# A nanobody against a DUF2190 family protein

The surface this nanobody covers is a patch of strands and adjoining loops on a DUF2190 family protein from Nocardiaceae. Every structure and every effect on binding described here is computed, not measured.

Target sequence: MPNPTFGIGPVTHKVATAVNKFHVVKLGSTGIAPCGAADLPYGAVAQSGKPAATRSDNDLAHGLPSVLAVHTVGVLPLTKATTSAAFATGDVVYVAADGKVAKTGDTAIGIAVKASTATDTTVRTQLAGPFLPAPVTEES

Starting nanobody: QLQLVESGGGLVQAGGSMRLSCAASGTSNLFSMGWHRQAPGKQRELVAKIELFFPIYDDSVKGRFTISRDNTKNTVYLQMNSLKVEDTAVYYCAASTPYRPEDLYWGQGTQVTVSS

A model of the two together, with the target as the first chain:
């Protein structure tokens, strides 16, 4: 059987607003930020990050990167807005506030691929990407 | 703009088989693709859909119909086997994007007629 073509791996982007590990992000002109329930999701991150604001000797010592790999396809744990919300395999995972996810909403980020119990803080989600917009130009 | 182009359909004898195809065009990524049908005097009802990789079937067609998706062509197929007269309907391709997954885009429909 021939190998199917898989999507490209994660793409790196600048962090415009601090974002937590396993959160959904939107993409703006200055970089990624946490995706709220009314935003268009771009993808999700597996690491926390913060903007490269004022240069400080201690920013590198704290270890938070200002450029993150953003996953638009594949499976990633996503942080639940309400930890007690249980997900079953096949449940639609929706974007919620502050880069978190919920069982209800307007915009899907993916589908749960494993049950997430009321004590799990995340739900393993097959991302519904690639999402729009894709970067098409480099203009300042 | 998402456009759905259906192909297939037509007349088939009971017990026969038919395959429907629906190609999506546009720049949107798709959350779901699938098929609904509407028999004369009845409401449009789900037949089968794929949400990402997860197929979902109405009980009336389970085991007889198979839905599949070619991600490289953004095309969904419905293989209909062991067709019954009750399967006679207009079959509509439906699709959604993640941004409003409950807001379906529709094809124009294709007639499937199963004769005894």
């Amino acid at each position: 059987m021939p190998n199917p073509t898989f999507g490209i791996g994660p793409v790196t982007h600048k962090v415009a607003t601090a974002v937590n590990k396993f959160h959904v992000v939107k993409l703006g002109s200055t970089g990624i930020a946490p995706c709220g329930a009314a935003d268009l999701p771009y993808g999700a991150v597996a690491q926390s990050g913060k903007p490269a604001a004022t240069r400080s000797d201690n920013d590198l010592a704290h270890g938070l990167p200002s450029v993150l790999a953003v996953h638009t396809v594949g499976v990633l744990p996503l942080t639940k807005a309400t930890t007690s919300a249980a997900f079953a395999t096949g449940d639609v995972v929706y974007v919620a506030a502050d880069g978190k996810v919920a069982k209800t909403g307007d915009t899907a980020i993916g589908i749960a691929v494993k049950a997430s119990t009321a004590t799990d803080t995340t739900v393993r989600t097959q991302l519904a990407g690639p999402f729009l917009p894709a970067p098409v130009t480099e203009e300042s | 703009q998402l456009q759905l182009v259906e192909s297939g359909g037509g007349l088939v004898q009971a017990g026969g088989s038919m395959r429907l195809s629906c190609a999506a065009s546009g720049t949107s990524n798709l959350f779901s693709m699938g098929w609904h049908r509407q028999a004369p005097g009845k409401q449009r009802e789900l037949v089968a859909k794929i949400e990402l990789f997860f197929p979902i079937y109405d009980d009336s067609v389970k085991g007889r119909f198979t839905i599949s998706r070619d991600n490289t062509k953004n095309t969904v197929y419905l293989q209909m086997n062991s067709l019954k007269v009750e399967d006679t309907a207009v079959y509509y391709c439906a699709a959604s994007t993640p941004y409003r997954p409950e807001d379906l885009y529709w094809g124009q429909g294709t007639q499937v007629t199963v004769s005894s």

Numbering is sequential along each chain, without an antibody scheme. Each variant is compared with the parent sequence, the best design so far, and its replacements carry forward only if it ranks higher.

## CDR3 and CDR1

The binder's Tyr99 grazes target Leu40, Asp106 and Thr107, while its Pro101 rests against target Tyr94 and Ala108. Is binding increased, decreased or unchanged by Y99S/P101K?

Predicted binding is decreased. No reliable pose emerges, so contacts cannot explain the loss, and neither replacement can be blamed alone.

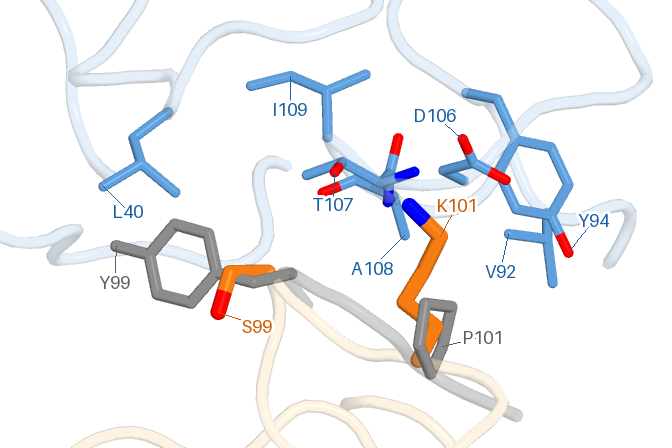
Y99S/P101K is overlaid on the parent pose near target Leu40, Tyr94 and Ala108, with old side chains gray, new ones orange and target residues blue. Only one of the repeated predictions is pictured each time, with dashes for its possible hydrogen bonds; the discussion ignores those that don't recur across predictions.

In CDR1, Phe31 sits against target Val92, Ala108, Ile111 and Ala128. What happens to binding with F31Y?

It is predicted to weaken, and the pose becomes uncertain. Tyrosine adds only a hydroxyl, which may be costly to bury among these nonpolar side chains.

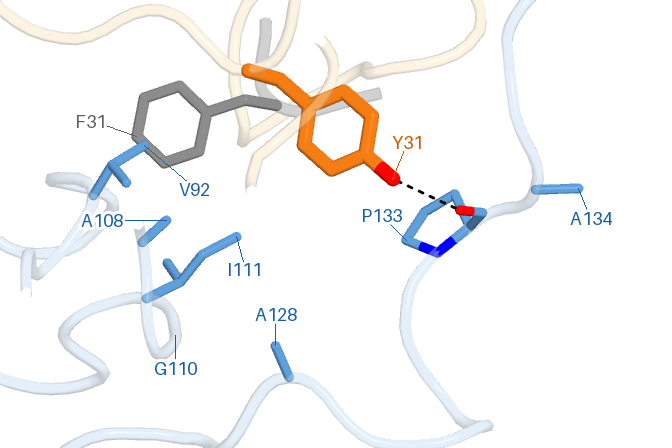
F31Y is shown with target Val92, Ala108, Ile111 and Ala128.

Does F31V, which puts a small branched side chain against the same cluster, damage the interface?

Yes, modelled binding suffers. The binder has no dependable placement, but valine is plausibly too short to span the surface the ring covers.

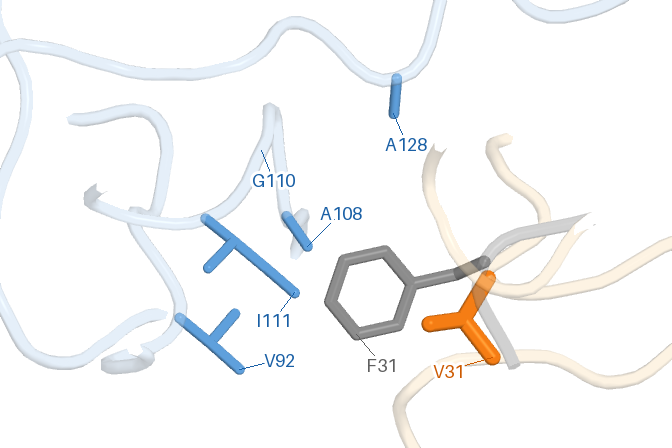
F31V is shown with target Val92, Ala108, Ile111 and Ala128.

The binder's Thr27 has no steady contact with the target. Is T27D/F31Y, which also alters the ring on that cluster, bad news for binding?

Yes, the prediction is unfavorable, with no settled pose. F31Y is already harmful alone, so this says little about Asp27.

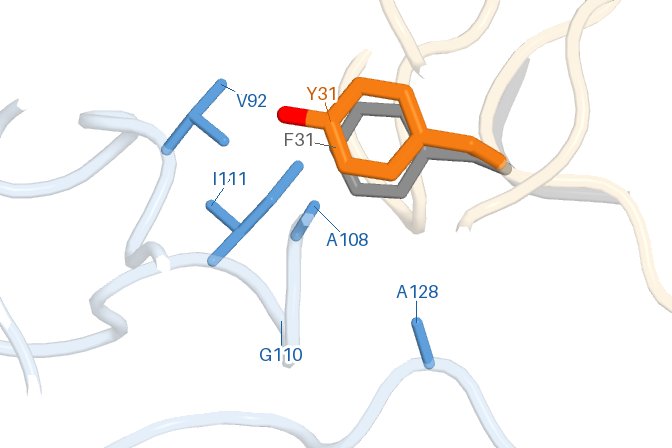
F31Y is overlaid on the parent pose near target Val92, Ile111 and Ala128.

## CDR2 and CDR3

In CDR2, Leu52 lies against target Gly110, Ile111 and Ala128, while CDR3's Tyr99 only brushes the target. Does L52E/Y99L raise binding, lower it or leave it unchanged?

It lowers predicted binding and leaves the pose unresolved. A carboxylate on a nonpolar patch is a plausible cause, though Leu99 may contribute.

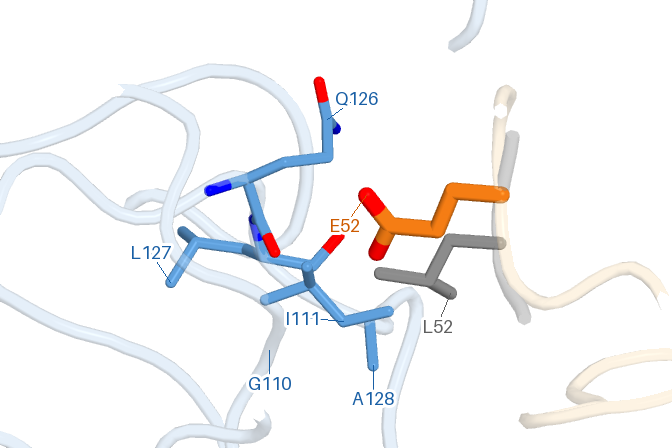
L52E is overlaid on the parent pose near target Gly110, Ile111 and Ala128.

What happens if P101R alone replaces the proline that meets target Tyr94 and Ala108?

Binding is expected to weaken. With no trustworthy pose, one can only infer that a long, charged side chain fits poorly here, or that the loop misses proline's rigidity.

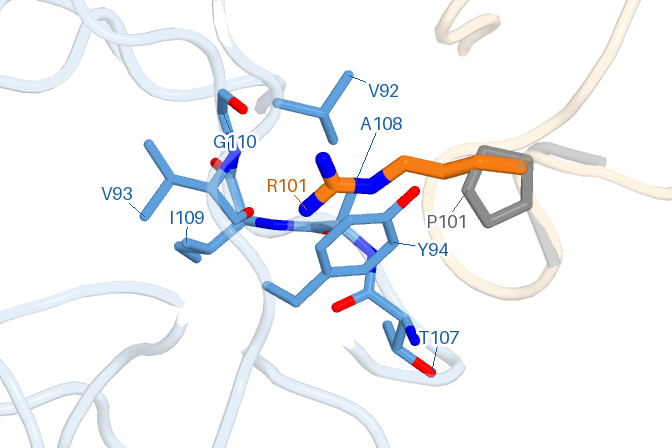
P101R is overlaid on the parent pose near target Val92, Tyr94 and Ala108.

Does P101M, which exchanges the same proline for a flexible nonpolar residue, harm the interface?

No, predicted binding holds, and the parent sequence stays. Met101 touches target Val92, Tyr94 and Ala108 and makes a backbone-to-backbone hydrogen bond with Asp106. However, the binder's Glu102 now lies near that aspartate, and their repulsion may offset any gain.

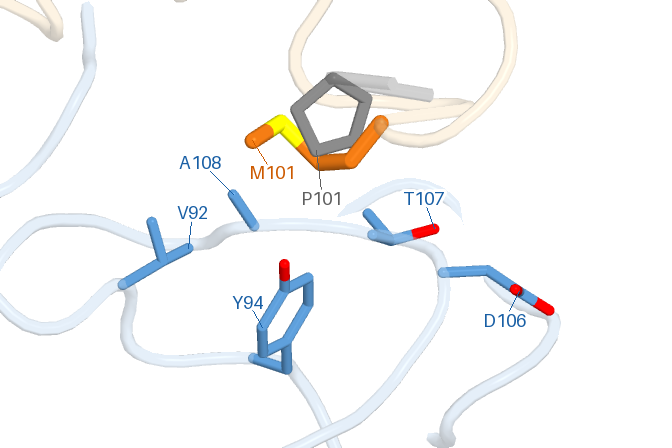
P101M is shown with target Val92, Tyr94, Asp106 and Ala108.

The binder's Arg100 skims target Asp106. Is R100F/P101Q, which changes both it and the neighboring proline, bad news?

Yes, computed binding falls. No pose is firm enough to show why, and the two effects cannot be separated.

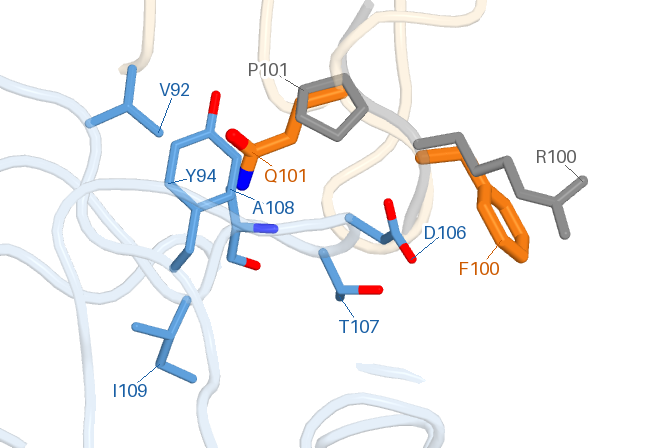
R100F/P101Q is overlaid on the parent pose near target Tyr94, Asp106 and Ala108.

## Around target Ile111 and Phe131

In CDR2, Glu51 makes only glancing contact with target Val92 and Ile111, and Phe54 leans on that isoleucine. Is binding increased, decreased or unchanged by E51I/F54Y?

Predicted binding is increased, and this variant becomes the parent sequence. Ile51 and Tyr54 both rest on target Ile111. Exchanging an acid for a hydrocarbon that reaches this nonpolar residue may help, although neither replacement is tested alone.

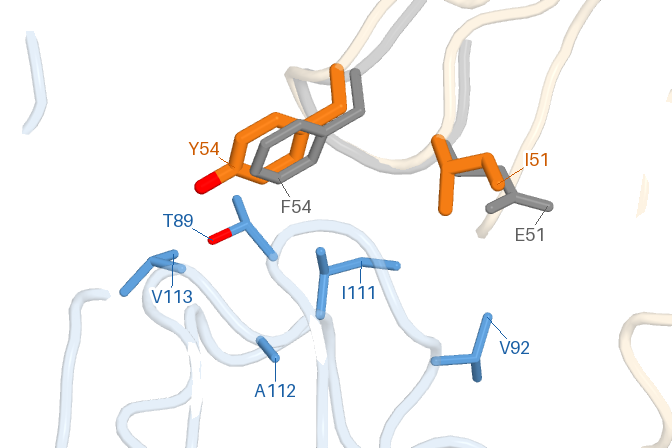
E51I/F54Y is shown with target Thr89, Val92 and Ile111.

The binder's Phe53 lies against target Gln126, and its Tyr54 against target Ile111. What happens with F53T/Y54L?

Modelled binding is roughly unchanged, so the pair is not kept. Thr53 hydrogen-bonds to target Gln126, Leu54 meets target Gly90 and Ile111, and the binder's Glu102 gains a hydrogen bond to target Tyr94. These contacts may compensate for the lost rings.

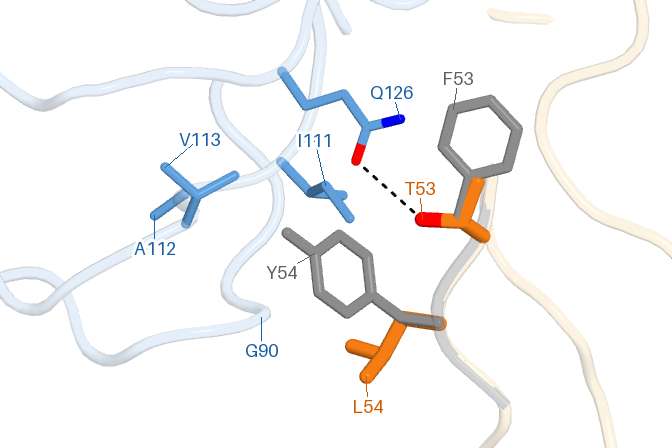
F53T/Y54L is shown with target Gly90, Ile111 and Gln126.

In the parent sequence, Asn29 only brushes target Ala128, Pro130 and Phe131, while Ile51 sits on target Ile111. Does N29L/I51R damage the interface?

No, it is predicted to benefit binding, and both replacements carry forward. Leu29 settles against target Gly129, Pro130 and Phe131, a loop that should suit a nonpolar side chain. Arg51 lies along target Val92 and Ile111 and hydrogen-bonds to the backbone of Gly90, probably using both its hydrocarbon stem and its polar tip.

Elsewhere, the binder's Tyr54 shifts from target Ile111 to Thr89, and its Tyr99 gains a backbone hydrogen bond to target Thr107. The credit cannot be divided between the replacements.

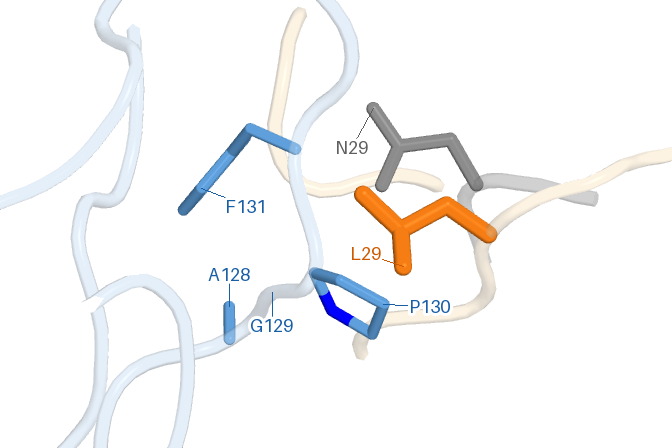
N29L is shown with target Gly129, Pro130 and Phe131.

The binder's Leu29 now covers that loop, and its Tyr54 touches target Thr89 and Gly90. Is L29N/Y54N bad news for binding?

Yes, the predicted loss is large. Asn29 hardly reaches the loop, Asn54 only grazes target Gly90, and the binder's Arg51 loses its hydrogen bond. Short polar side chains probably give up useful packing at both sites.

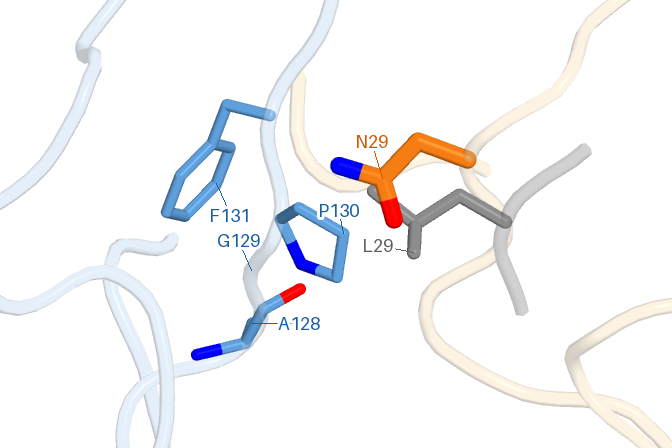
L29N is shown with target Ala128, Pro130 and Phe131.

Starting from those same contacts, does L29N/Y54P raise binding, lower it or leave it unchanged?

It sharply lowers computed binding. Asn29 again only skims the loop, Pro54 has no lasting contact, and the binder's Pro98 loses its packing against target Ala108 and Ala128. Both this variant and the previous one contain L29N, but neither isolates its cost.

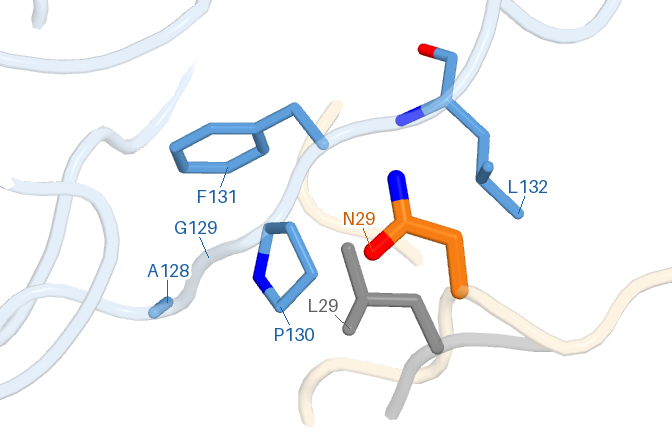
L29N is shown with target Pro130, Phe131 and Leu132.

## Around target Ala108 and Tyr94

The binder's Phe31 now contacts target Val92, Ala108, Gly110, Ile111 and Ala128. Its Tyr99 rests on target Leu40 and Phe131, besides the backbone bond to Thr107. What happens with F31G/Y99L?

Binding is predicted to become far weaker, with no reliable pose. Glycine removes the side chain altogether and probably leaves the nonpolar cluster uncovered, though losing Tyr99 may add to the damage.

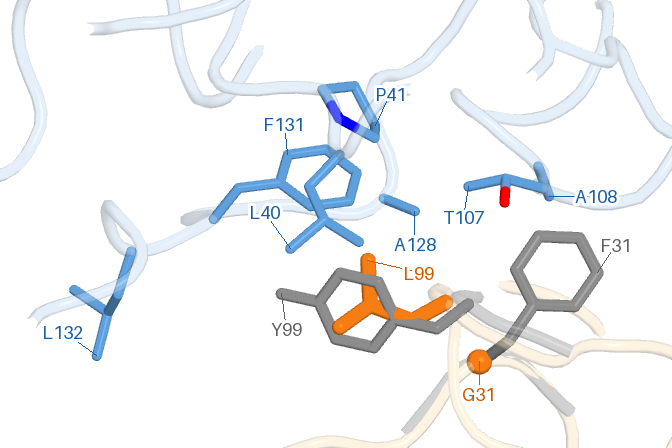
F31G/Y99L is overlaid on the parent pose near target Leu40, Ala108, Ala128 and Phe131.

The binder's Glu102 hydrogen-bonds to target Tyr94. Does the charge reversal E102K harm the interface?

No, modelled binding improves, and Lys102 joins the parent sequence. It lies against target Tyr94 and hydrogen-bonds to the backbone of Gly105. Lysine can donate to a backbone carbonyl as glutamate cannot, and its charge may sit better near target Asp106.

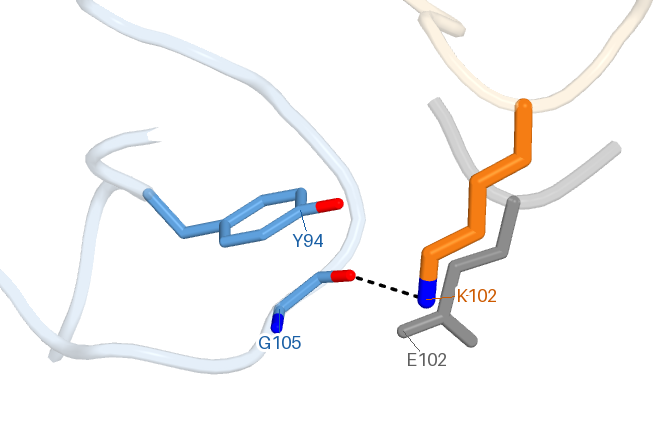
E102K is shown with target Tyr94 and Gly105.

The binder's Phe31 still spans the cluster around target Ile111. Is F31L, a change from aromatic to aliphatic, bad news?

Yes, binding is expected to drop. Leu31 keeps target Val92, Ala108 and Ile111 but misses Gly110 and Ala128, and the binder's Tyr99 loses its bond to target Thr107. Nonpolar character alone seems insufficient without the ring's breadth.

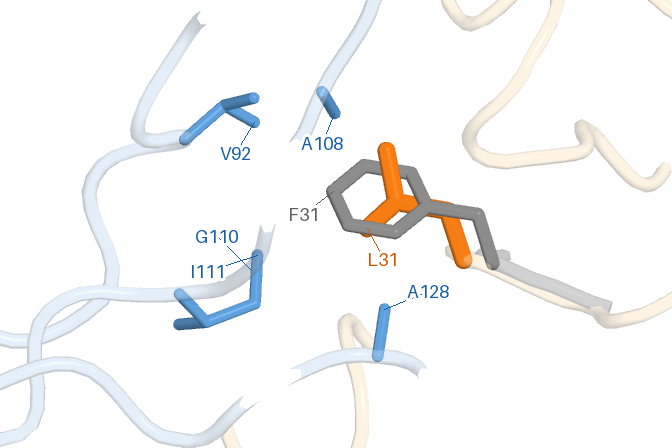
F31L is shown with target Val92, Ala108, Gly110, Ile111 and Ala128.

In this parent sequence, Pro101 rests against target Asp106 and Ala108. Is binding increased, decreased or unchanged by P101L?

Predicted binding is greatly decreased. Leu101 meets target Tyr94 and forms a backbone hydrogen bond with Asp106, which also gains a salt bridge to the binder's Lys102. Yet the binder's Arg51 loses its hold on target Gly90 and Ile111, and its Pro98 leaves target Ala128.

Branched leucine may shift the binder so that local gains cost distant contacts. Flexible methionine is tolerated here, though in a different parent sequence.

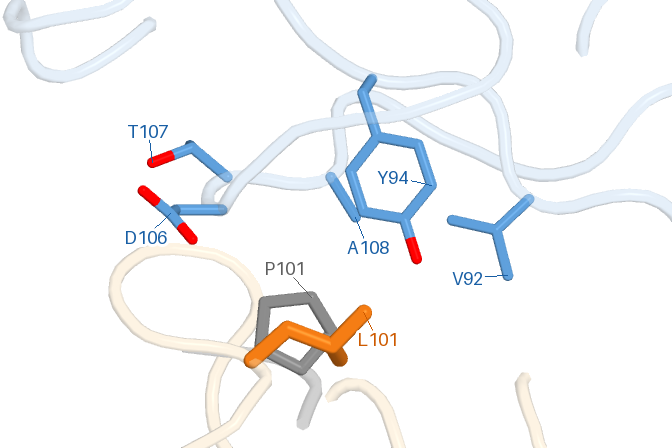
P101L is shown with target Tyr94, Asp106 and Ala108.

## The whole interface

The best design carries N29L/E51R/F54Y/E102K. Its predicted binding ranks far above that of the starting nanobody, and its interface is modelled with confidence.

Its sequence: QLQLVESGGGLVQAGGSMRLSCAASGTSLLFSMGWHRQAPGKQRELVAKIRLFYPIYDDSVKGRFTISRDNTKNTVYLQMNSLKVEDTAVYYCAASTPYRPKDLYWGQGTQVTVSS

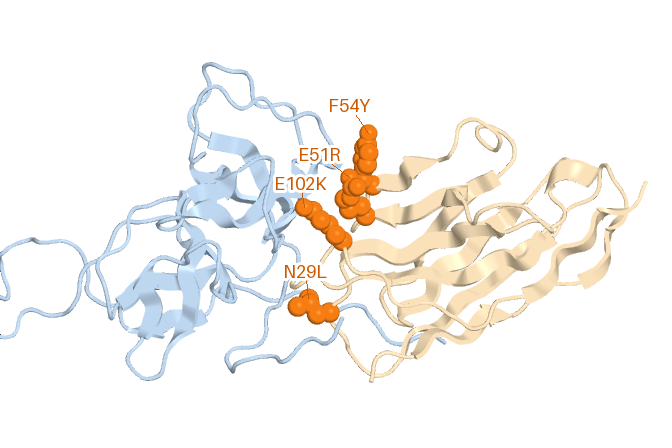
The final complex shows the target in pale blue and the binder in pale orange, with side chains that differ from the start as orange spheres.

The predictions favor a nonpolar center, with the binder's Phe31 covering target Val92, Ala108, Gly110, Ile111 and Ala128, and its Leu52 alongside. The binder's Pro98, never varied, and Tyr99, varied only in pairs, add packing on target Phe131 and backbone hydrogen bonds.

Around that center, they favor leucine at binder position 29 and long basic side chains at 51 and 102, which pack while reaching the target's backbone. Of these, only Lys102 is tested alone. Aromatic residues suit binder positions 53 and 54, although threonine and leucine together do about as well.

They disfavor shrinking the binder's Phe31 or giving it a hydroxyl, and replacing its Pro101 with arginine or leucine. On the weaker evidence of paired replacements, they also advise against an acid at 52, lysine or glutamine at 101, and asparagine at 29 combined with asparagine or proline at 54.